# Fitting an antibody to a HicB-like antitoxin

A tryptophan stands on one strand of a bacterial protein with a HicB-like antitoxin domain, next to a helix rich in alanine. That strand and helix form most of the site addressed here by an antibody Fv, a pair of heavy and light variable domains. Nothing in this document is measured: structures and effects alike are predicted.

The target: MRYTVVFSRCRDRGYQAYFPAFPEITVWYPTERQCRTAAPAALAVHLEGLRALGEPVPDDVEVVQSHVSVPV

The starting antibody: VH: QVHLVQSGAEVKEPGSSVTVSCKASGGTFSRASYSWVRQAPGQGLEWMGGIIPRYGYATSAQRFQGRVTFTADESTTTVYMDLSSLRSDDTAVYYCARPDDSLRGGFYSPFGFDLASWGQGTLVTVSS VL: EIVMTQSPATLSLSSGERATLSCRASRSIYIVLAWYQQKPGQAPRLLIYDASLRETGFSARFAGSGSGTEFTLTISSLQSEDSAIYYCQQAYEPLALTFGQGTKVEIK

Structure prediction before any mutation:
């Protein structure tokens, strides 16, 4: 089972992992390595929880990256 | 800062019931999981079960099923543990505990987390 | 249910020595492991979470490591205030938390 994850650097010197299909999961660690290691653990725990409650498991949400410019 | 304040010590007869309350202040109430953990004299920590008020979901460890009920009152930010059919080996300190809301690193899921905040404990003594 | 097994049951060491506490899970819990310190008459205090992240207020002498089924808490130079019982706890299984039986650390 695969889900999209987005890793981003936080303003306060850390890394965040974001799952578009699961906005309720929070993953944040001081280093990218820690964050990449923790992301699958966070997802696994959450999926186990949804199954235990009999809640529906959402489909993956695809992410498309782009840039938007604004006047300065 | 989350603060958890529990109700006072109780002395109970075998076969009776006890309710221990745990009032939360600080942090978000409904999104947190609240766990109940007991410790008999000279023994280790034993998870009894818990509740997630947002989902109205409560569960208990198998050894307590049929005897324990967990409830929450959002208007008073209080969670409750009701333990029935008390016996002498239910004598213990009963703790409530929950995760912290603050971003201190790590991960959060509504279903799995550490117990950063603990109540002061409530001694329940079941006389023989 | 995920069973957590701690060893040794008691660790009796001299001040300044390195303490090594072990915790084993009956199946993989990834890094979803916490350590607690409990002193007599007190509630447990969260010490380590996510296997290796130290909670605010604890010395860098405390270090957690491991993943999967094998985890270790190390105290690099024991001090008298470290005398306590240490519990590991998994939070991987949703609303089915389990604790190890504890390791008592004593200063000779």
């Amino acid at each position: 089972m695969r889900y999209t994850v987005v890793f981003s650097r936080c303003r306060d010197r850390g890394y965040q992992a974001y799952f578009p299909a699961f906005p309720e999961i929070t993953v944040w660690y001081p280093t990218e390595r820690q964050c990449r290691t923790a992301a699958p653990a966070a997802l696994a725990v959450h999926l186990e929880g949804l199954r235990a409650l009999g809640e529906p498991v959402p489909d993956d949400v695809e992410v498309v990256q782009s840039h938007v410019s604004v006047p300065v | 800062q989350v603060h958890l304040v529990q109700s006072g010590a109780e002395v109970k007869e075998p076969g009776s019931s006890v309710t221990v309350s745990c009032k939360a202040s600080g942090g978000t109430f409904s999104r947190a999981s609240y766990s109940w953990v007991r410790q008999a004299p000279g023994q280790g920590l034993e998870w009894m079960g818990g509740i997630i008020p947002r989902y109205g979901y409560a569960t208990s460890a198998q050894r307590f099923q049929g005897r324990v009920t967990f409830t929450a009152d959002e208007s008073t930010t209080t969670v409750y543990m009701d333990l029935s059919s008390l016996r002498s080996d239910d004598t213990a300190v009963y703790y409530c505990a929950r995760p912290d809301d603050s971003l201190r690193g790590g991960f959060y899921s509504p279903f799995g987390f550490d117990l950063a905040s603990w109540g002061q404990g409530t001694l329940v003594t079941v006389s023989s | 249910e995920i069973v957590m097994t701690q060893s040794p049951a008691t660790l009796s060491l001299s001040s300044g020595e390195r303490a090594t506490l072990s915790c084993r899970a009956s199946r993989s819990i990834y890094i979803v492991l916490a350590w607690y310190q409990q002193k007599p008459g007190q509630a447990p205090r969260l010490l380590i979470y996510d296997a290796s992240l130290r909670e605010t207020g604890f010395s860098a002498r405390f270090a957690g490591s491991g993943s999967g089924t094998e985890f270790t808490l190390t105290i690099s130079s024991l001090q008298s205030e470290d005398s306590a019982i240490y519990y590991c706890q998994q939070a991987y299984e949703p609303l089915a938390l389990t604790f190890g039986q504890g390791t008592k650390v004593e200063i000779k």

Numbering runs sequentially along each chain rather than following an antibody scheme. Antibody residues are marked heavy or light, and all others belong to the target. Each candidate is made from the running best, initially the starting design, and compared with it.

## Light CDR1 and heavy CDR3

Does light Ile31 to His leave the predicted affinity intact? No, it drops. The isoleucine rests against Ala38 on the target helix, while the histidine variant cannot be placed with confidence. A polar ring is probably a poor partner for alanine's methyl group.

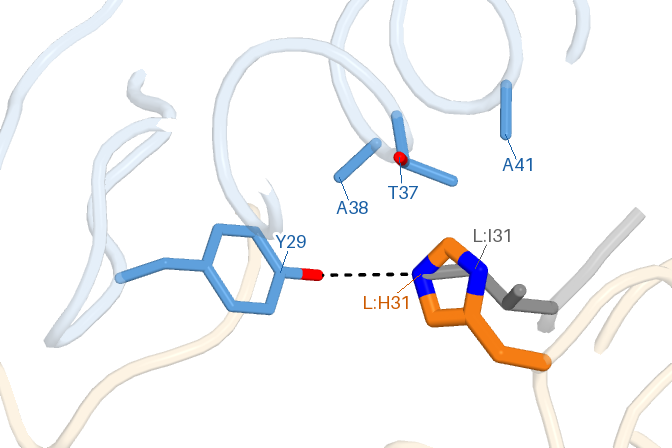
Light Ile31 to His near target Tyr29, Thr37, Ala38 and Ala41, with the old side chain gray, the new one orange and target residues blue. Throughout, dashed lines are the polar contacts of just the one model drawn; a bond that most other predictions lack is treated as absent in the text.

Could heavy Arg104 to Leu cost the binder some of its modelled grip? Yes, the grip loosens sharply, and no reliable binding position emerges. The arginine makes no lasting contact with the target, so contacts do not explain the loss. It may help shape CDR3.

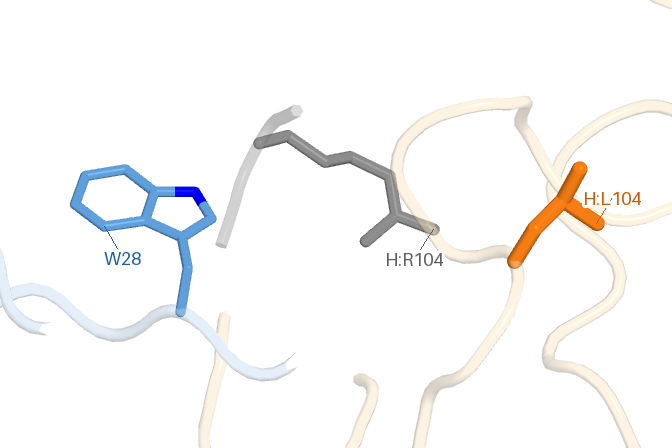
Heavy Arg104 to Leu near target Trp28, overlaid on the running best's pose.

For predicted binding, is heavy Phe111 to Leu an upgrade or a downgrade? A downgrade. The phenylalanine lies across His46, Gly49, Leu50 and Leu53 of the helix, and with leucine the complex becomes uncertain. Glycine leaves a hollow on a helix surface, which a flat ring plausibly covers better than a smaller, branched side chain.

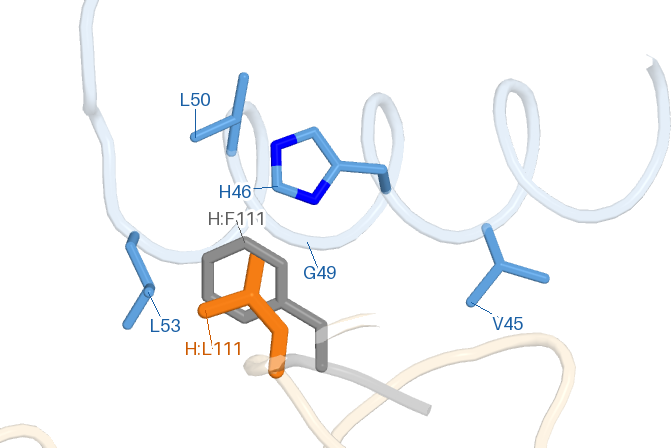
Heavy Phe111 to Leu beside target Val45, His46, Gly49, Leu50 and Leu53.

How does heavy Phe107 to Leu, together with heavy Tyr108 to Gly, look for binding? Poor; predicted binding deteriorates greatly, with no dependable pose. The phenylalanine nestles between Val27 on the strand and Ala41, Ala42 and Val45 on the helix. The tyrosine's backbone hydrogen-bonds to that of Thr26. Leucine may underfill the groove and glycine may slacken the loop, but their effects cannot be separated.

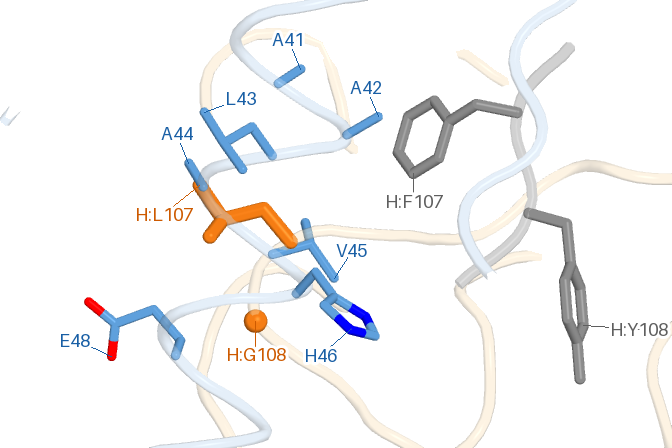
Heavy Phe107 to Leu and Tyr108 to Gly beside the target helix from Ala41 to Glu48, overlaid on the running best's pose.

## Light CDR3 against the helix

Does the binder keep its computed affinity with light Tyr92 to Leu? It does more than that: affinity rises greatly. Leucine meets the same Ala44, Val45 and Glu48 as tyrosine did, but its neighbors shift. Light Arg27 gains a salt bridge to Glu48, and heavy Ser109 now presses against His46. Light Glu93 also approaches Glu48, a potentially repulsive pairing. The smaller side chain probably lets the antibody settle more snugly on the helix. This candidate becomes the running best.

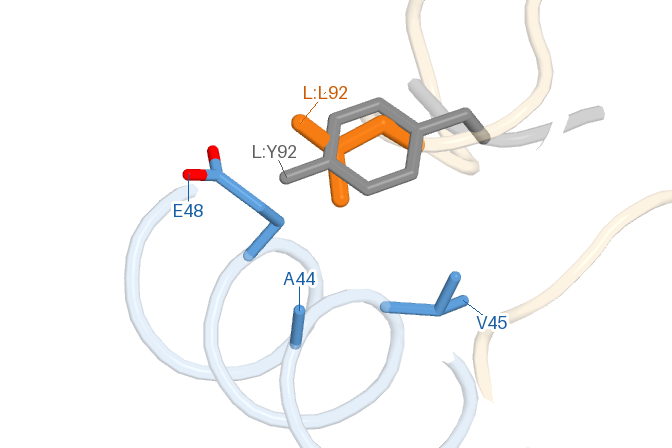
Light Tyr92 to Leu beside target Ala44, Val45 and Glu48.

## Heavy CDR3 and CDR2 across strand and helix

Might heavy Gly105 to Tyr, paired with heavy Phe111 to Tyr, weaken the predicted grip? No, the grip tightens. Where glycine only grazed Trp28, Tyr29 and Pro30, heavy Tyr105 lies firmly against them, and such rings generally stack well together. Heavy Tyr111 keeps the phenylalanine's helix contacts. The new packing is the likelier source of the gain, though this pair cannot prove it. Both substitutions join the running best.

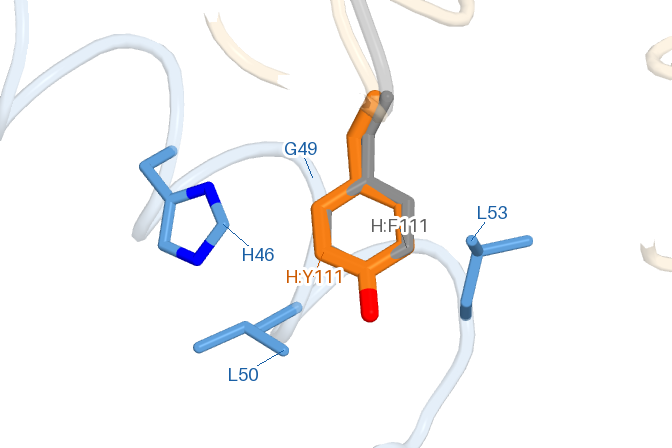
Heavy Phe111 to Tyr beside target His46, Gly49, Leu50 and Leu53.

Is heavy Ser109 to Lys an upgrade or a downgrade for modelled binding? A steep downgrade. Serine sits against His46 and hydrogen-bonds to it, whereas lysine merely brushes Val45. Heavy Pro110 also loses Glu24 and His46, and heavy Tyr111 loses His46. A long, charged side chain seems to find no room here, prying this stretch of loop away.

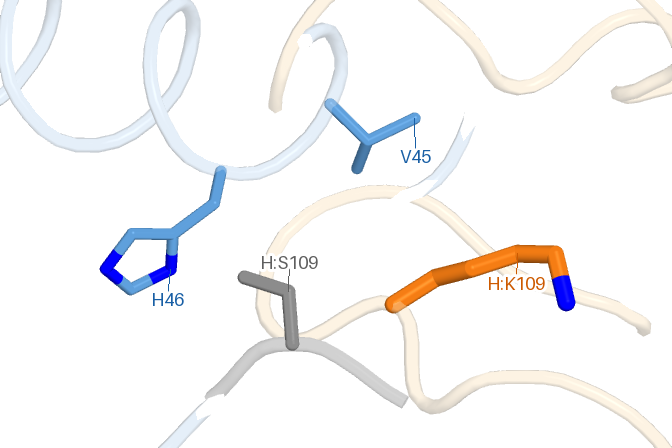
Heavy Ser109 to Lys beside target Val45 and His46.

What is the outlook for binding with heavy Tyr111 to Arg? Poor; it is predicted to deteriorate severely. The ring's packing from His46 to Leu53 gives way to an unsettled complex. This patch is largely nonpolar, so covering it with a charge is probably costly.

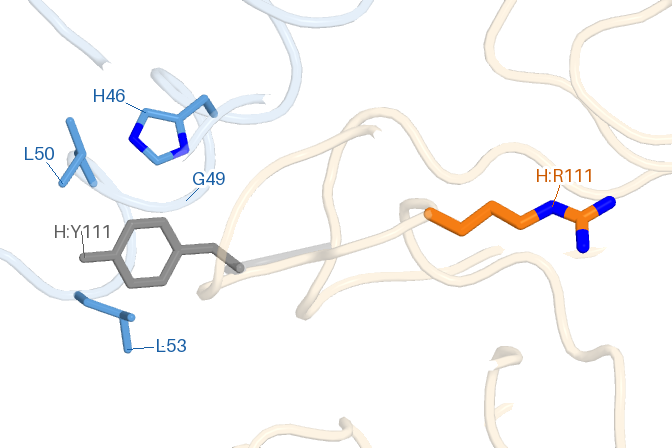
Heavy Tyr111 to Arg beside target His46, Gly49, Leu50 and Leu53, overlaid on the running best's pose.

Does the expected affinity survive heavy Tyr57 to Ile combined with heavy Tyr111 to Phe? Yes, it is essentially intact. In CDR2, isoleucine still touches Leu53 but gives up the tyrosine's hydrogen bond to Glu55. Phenylalanine covers the same helix patch as before. Unless the effects cancel, neither hydroxyl matters much. With no gain, the running best stays.

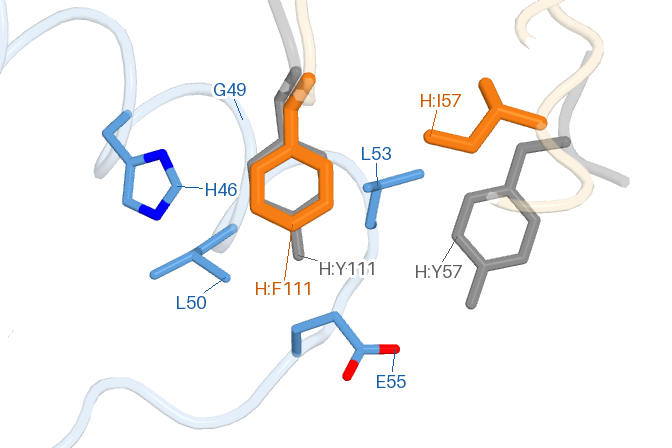
Heavy Tyr111 to Phe and Tyr57 to Ile beside target His46, Gly49, Leu50, Leu53 and Glu55.

Could heavy Tyr105 to Val cost any of the computed grip? Yes, the grip loosens. Valine still reaches Trp28 and Pro30 but lets go of Tyr29. This single substitution shows the tyrosine's own contribution, probably because a broad ring spans a surface that valine only partly covers.

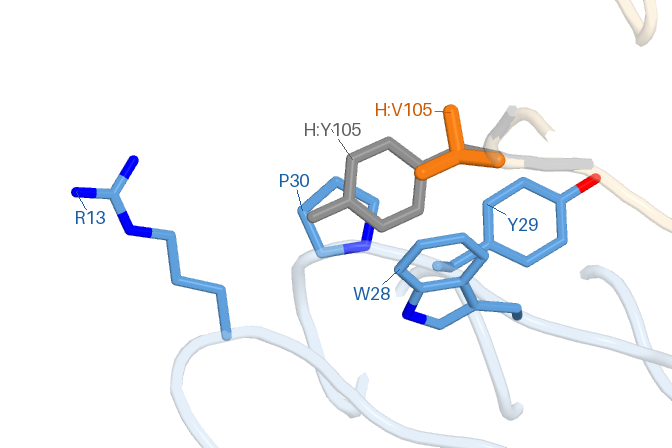
Heavy Tyr105 to Val near target Arg13, Trp28, Tyr29 and Pro30.

## Heavy CDR3 and its light-chain neighbors

Upgrade or downgrade: where does heavy Tyr108 to Thr, with light Leu92 to Ile, take predicted binding? Neither; it is a sideways move, and is not kept. Threonine preserves the backbone bond to Thr26 and adds a side-chain hydrogen bond to it. Isoleucine trades leucine's firm contact with Ala44 and Val45 for glancing touches along the helix. A gain may offset a loss, but the ring at heavy 108 appears dispensable.

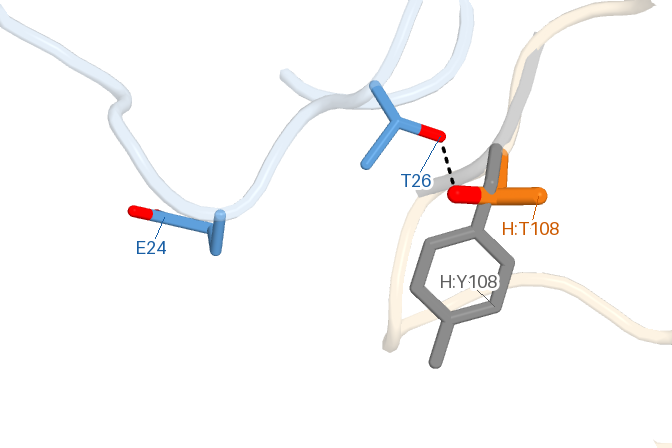
Heavy Tyr108 to Thr beside target Glu24 and Thr26.

How does binding look with heavy Ser109 to Asn and light Tyr30 to Glu? Poor; it falls far in the prediction, and the antibody's placement is doubtful. Before the change, serine bonds to His46 and tyrosine covers Pro40, Ala41 and Ala44. Asparagine may crowd its site, and glutamate brings charge to a nonpolar surface. Either could be responsible.

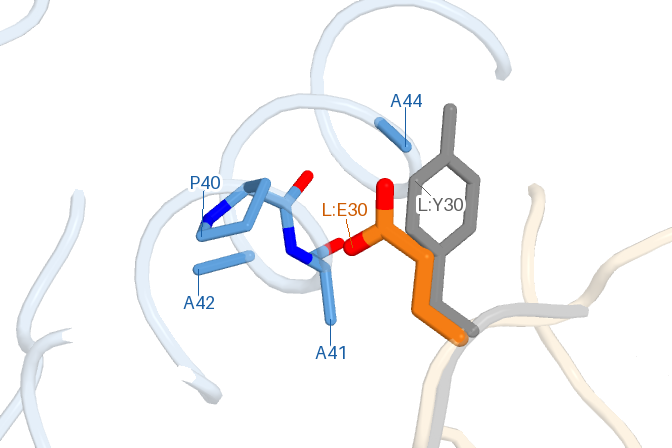
Light Tyr30 to Glu beside target Pro40, Ala41, Ala42 and Ala44, overlaid on the running best's pose.

Do heavy Gly106 to Tyr and light Leu92 to Val leave the modelled affinity intact? No, it plunges, and no trustworthy pose remains. Glycine pairs its backbone with that of Trp28, a close approach that a bulky ring could obstruct. Valine may also fall short of leucine's reach to Ala44 and Val45. The blame cannot be divided.

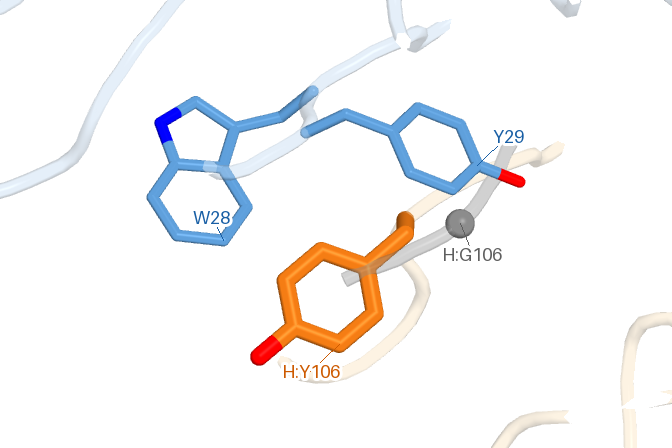
Heavy Gly106 to Tyr beside target Trp28 and Tyr29.

Could heavy Ser109 to Thr loosen the predicted grip? No, the grip tightens. Threonine loses serine's hydrogen bond to His46, yet packs against both His46 and Val45. Its extra methyl group seems to fill a small space without the crowding suspected for lysine and asparagine. This candidate is the new running best.

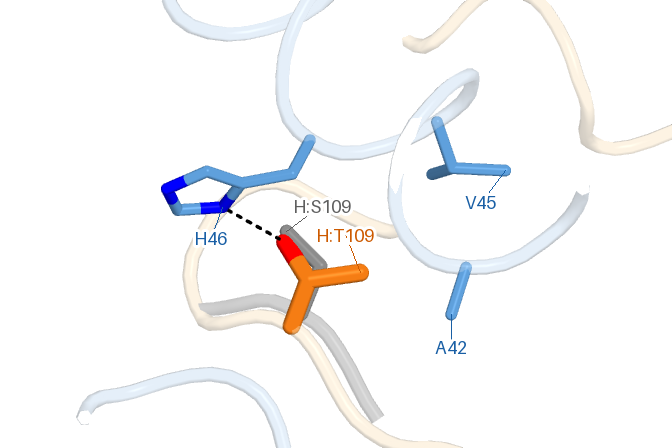
Heavy Ser109 to Thr beside target Ala42, Val45 and His46.

For computed binding, is heavy Pro110 to Glu plus light Tyr30 to Leu an upgrade or a downgrade? A downgrade. Proline lies against Glu24 and His46, while glutamate holds no lasting contact, perhaps repelled by Glu24. Leucine keeps Ala41 but misses Pro40 and Ala44, and light Leu92 slips off Ala44 and Val45. Both sites lose packing, so neither substitution can be singled out.

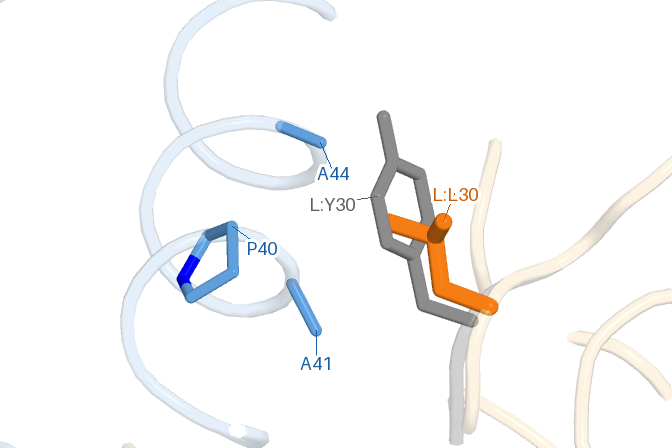
Light Tyr30 to Leu beside target Pro40, Ala41 and Ala44.

How does light Ala96 to Leu look for binding? Unremarkable, with predicted binding about unchanged. Neither side chain steadily touches the target, so the extra nonpolar bulk apparently has nothing there to grip. The alanine stays.

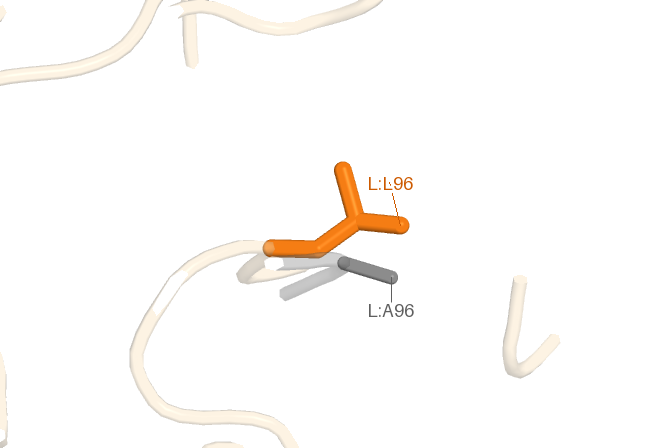
Light Ala96 to Leu, with no target residue close enough to draw.

Is the expected affinity preserved with heavy Gly106 to Ile? No, it drops steeply. The backbone bond to Trp28 survives and isoleucine even adds contact with Tyr29, but heavy Tyr105 comes off Trp28. Together with the earlier tyrosine candidate, this suggests that the loop needs glycine's small size or backbone freedom. A new contact can cost a more valuable one next door.

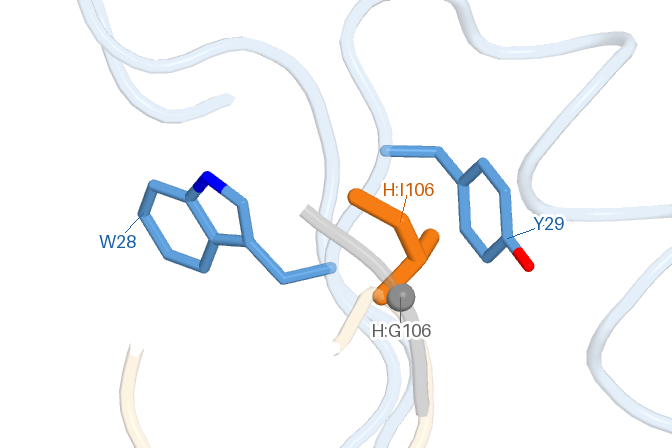
Heavy Gly106 to Ile beside target Trp28 and Tyr29.

Could light Ile31 to Val, alongside light Pro94 to Asn, cost some of the modelled grip? Yes, the grip loosens. Valine still meets Ala38, and asparagine keeps Glu48 but loses proline's contact with Gly49. Although light Val32 gains Ala41, light Arg27 loses its salt bridge to Glu48 and light Leu92 leaves Val45. Removing the rigid proline may unsettle light CDR3, though the valine could also contribute.

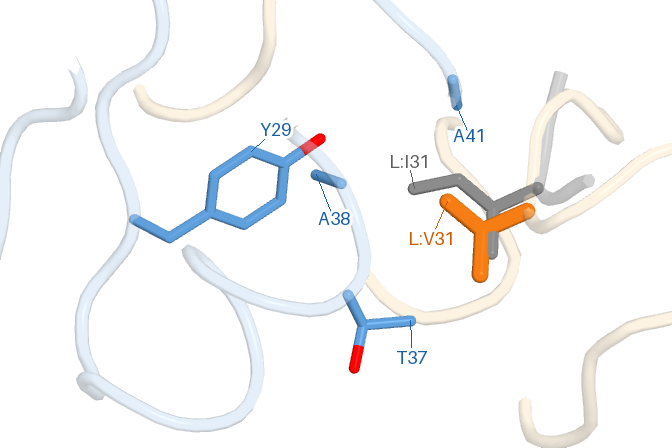
Light Ile31 to Val near target Tyr29, Thr37, Ala38 and Ala41.

## The whole interface

The best design overall carries light Tyr92 to Leu, heavy Gly105 to Tyr, heavy Phe111 to Tyr and heavy Ser109 to Thr. It is predicted to bind far better than the start, with a confidently modelled interface.

Its sequence: VH: QVHLVQSGAEVKEPGSSVTVSCKASGGTFSRASYSWVRQAPGQGLEWMGGIIPRYGYATSAQRFQGRVTFTADESTTTVYMDLSSLRSDDTAVYYCARPDDSLRYGFYTPYGFDLASWGQGTLVTVSS VL: EIVMTQSPATLSLSSGERATLSCRASRSIYIVLAWYQQKPGQAPRLLIYDASLRETGFSARFAGSGSGTEFTLTISSLQSEDSAIYYCQQALEPLALTFGQGTKVEIK

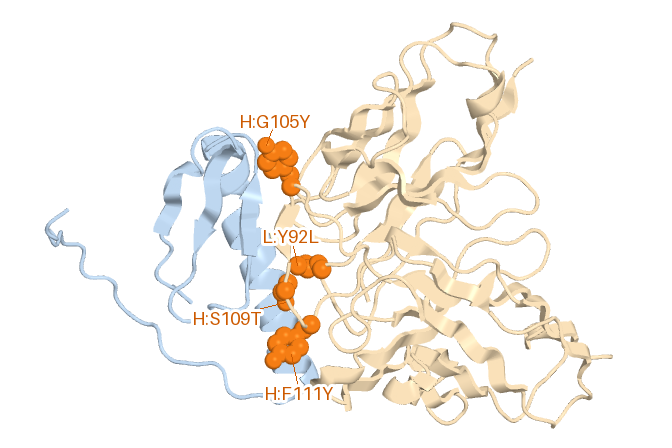
The final complex, with the target pale blue, the antibody pale orange and side chains that differ from the start as orange spheres.

Along the target's strand, the predictions favor a heavy CDR3 that pairs its backbone with Thr26 and Trp28. That calls for glycine at heavy 106, while heavy 108 seems to accept either tyrosine or threonine. Tyrosine suits heavy 105, where it covers Trp28, Tyr29 and Pro30 and, in the final model, hydrogen-bonds to the backbone of Arg13.

On the helix, they favor closely fitted, mostly nonpolar side chains: threonine at heavy 109 against Val45 and His46, an aromatic ring at heavy 111 near His46 and Leu53, leucine at light 92 against Ala44 and Val45, and isoleucine at light 31 against Ala38. Light Arg27 supplies a salt bridge to Glu48. Heavy Phe107, heavy Pro110, light Tyr30 and light Pro94 also look worth keeping, although each is tested only in a pair.

The predictions argue against bulk at heavy 106, long or charged side chains at heavy 109, and leucine or arginine in place of the ring at heavy 111. They also warn against treating heavy Arg104 as spare simply because it makes no steady contact with the target.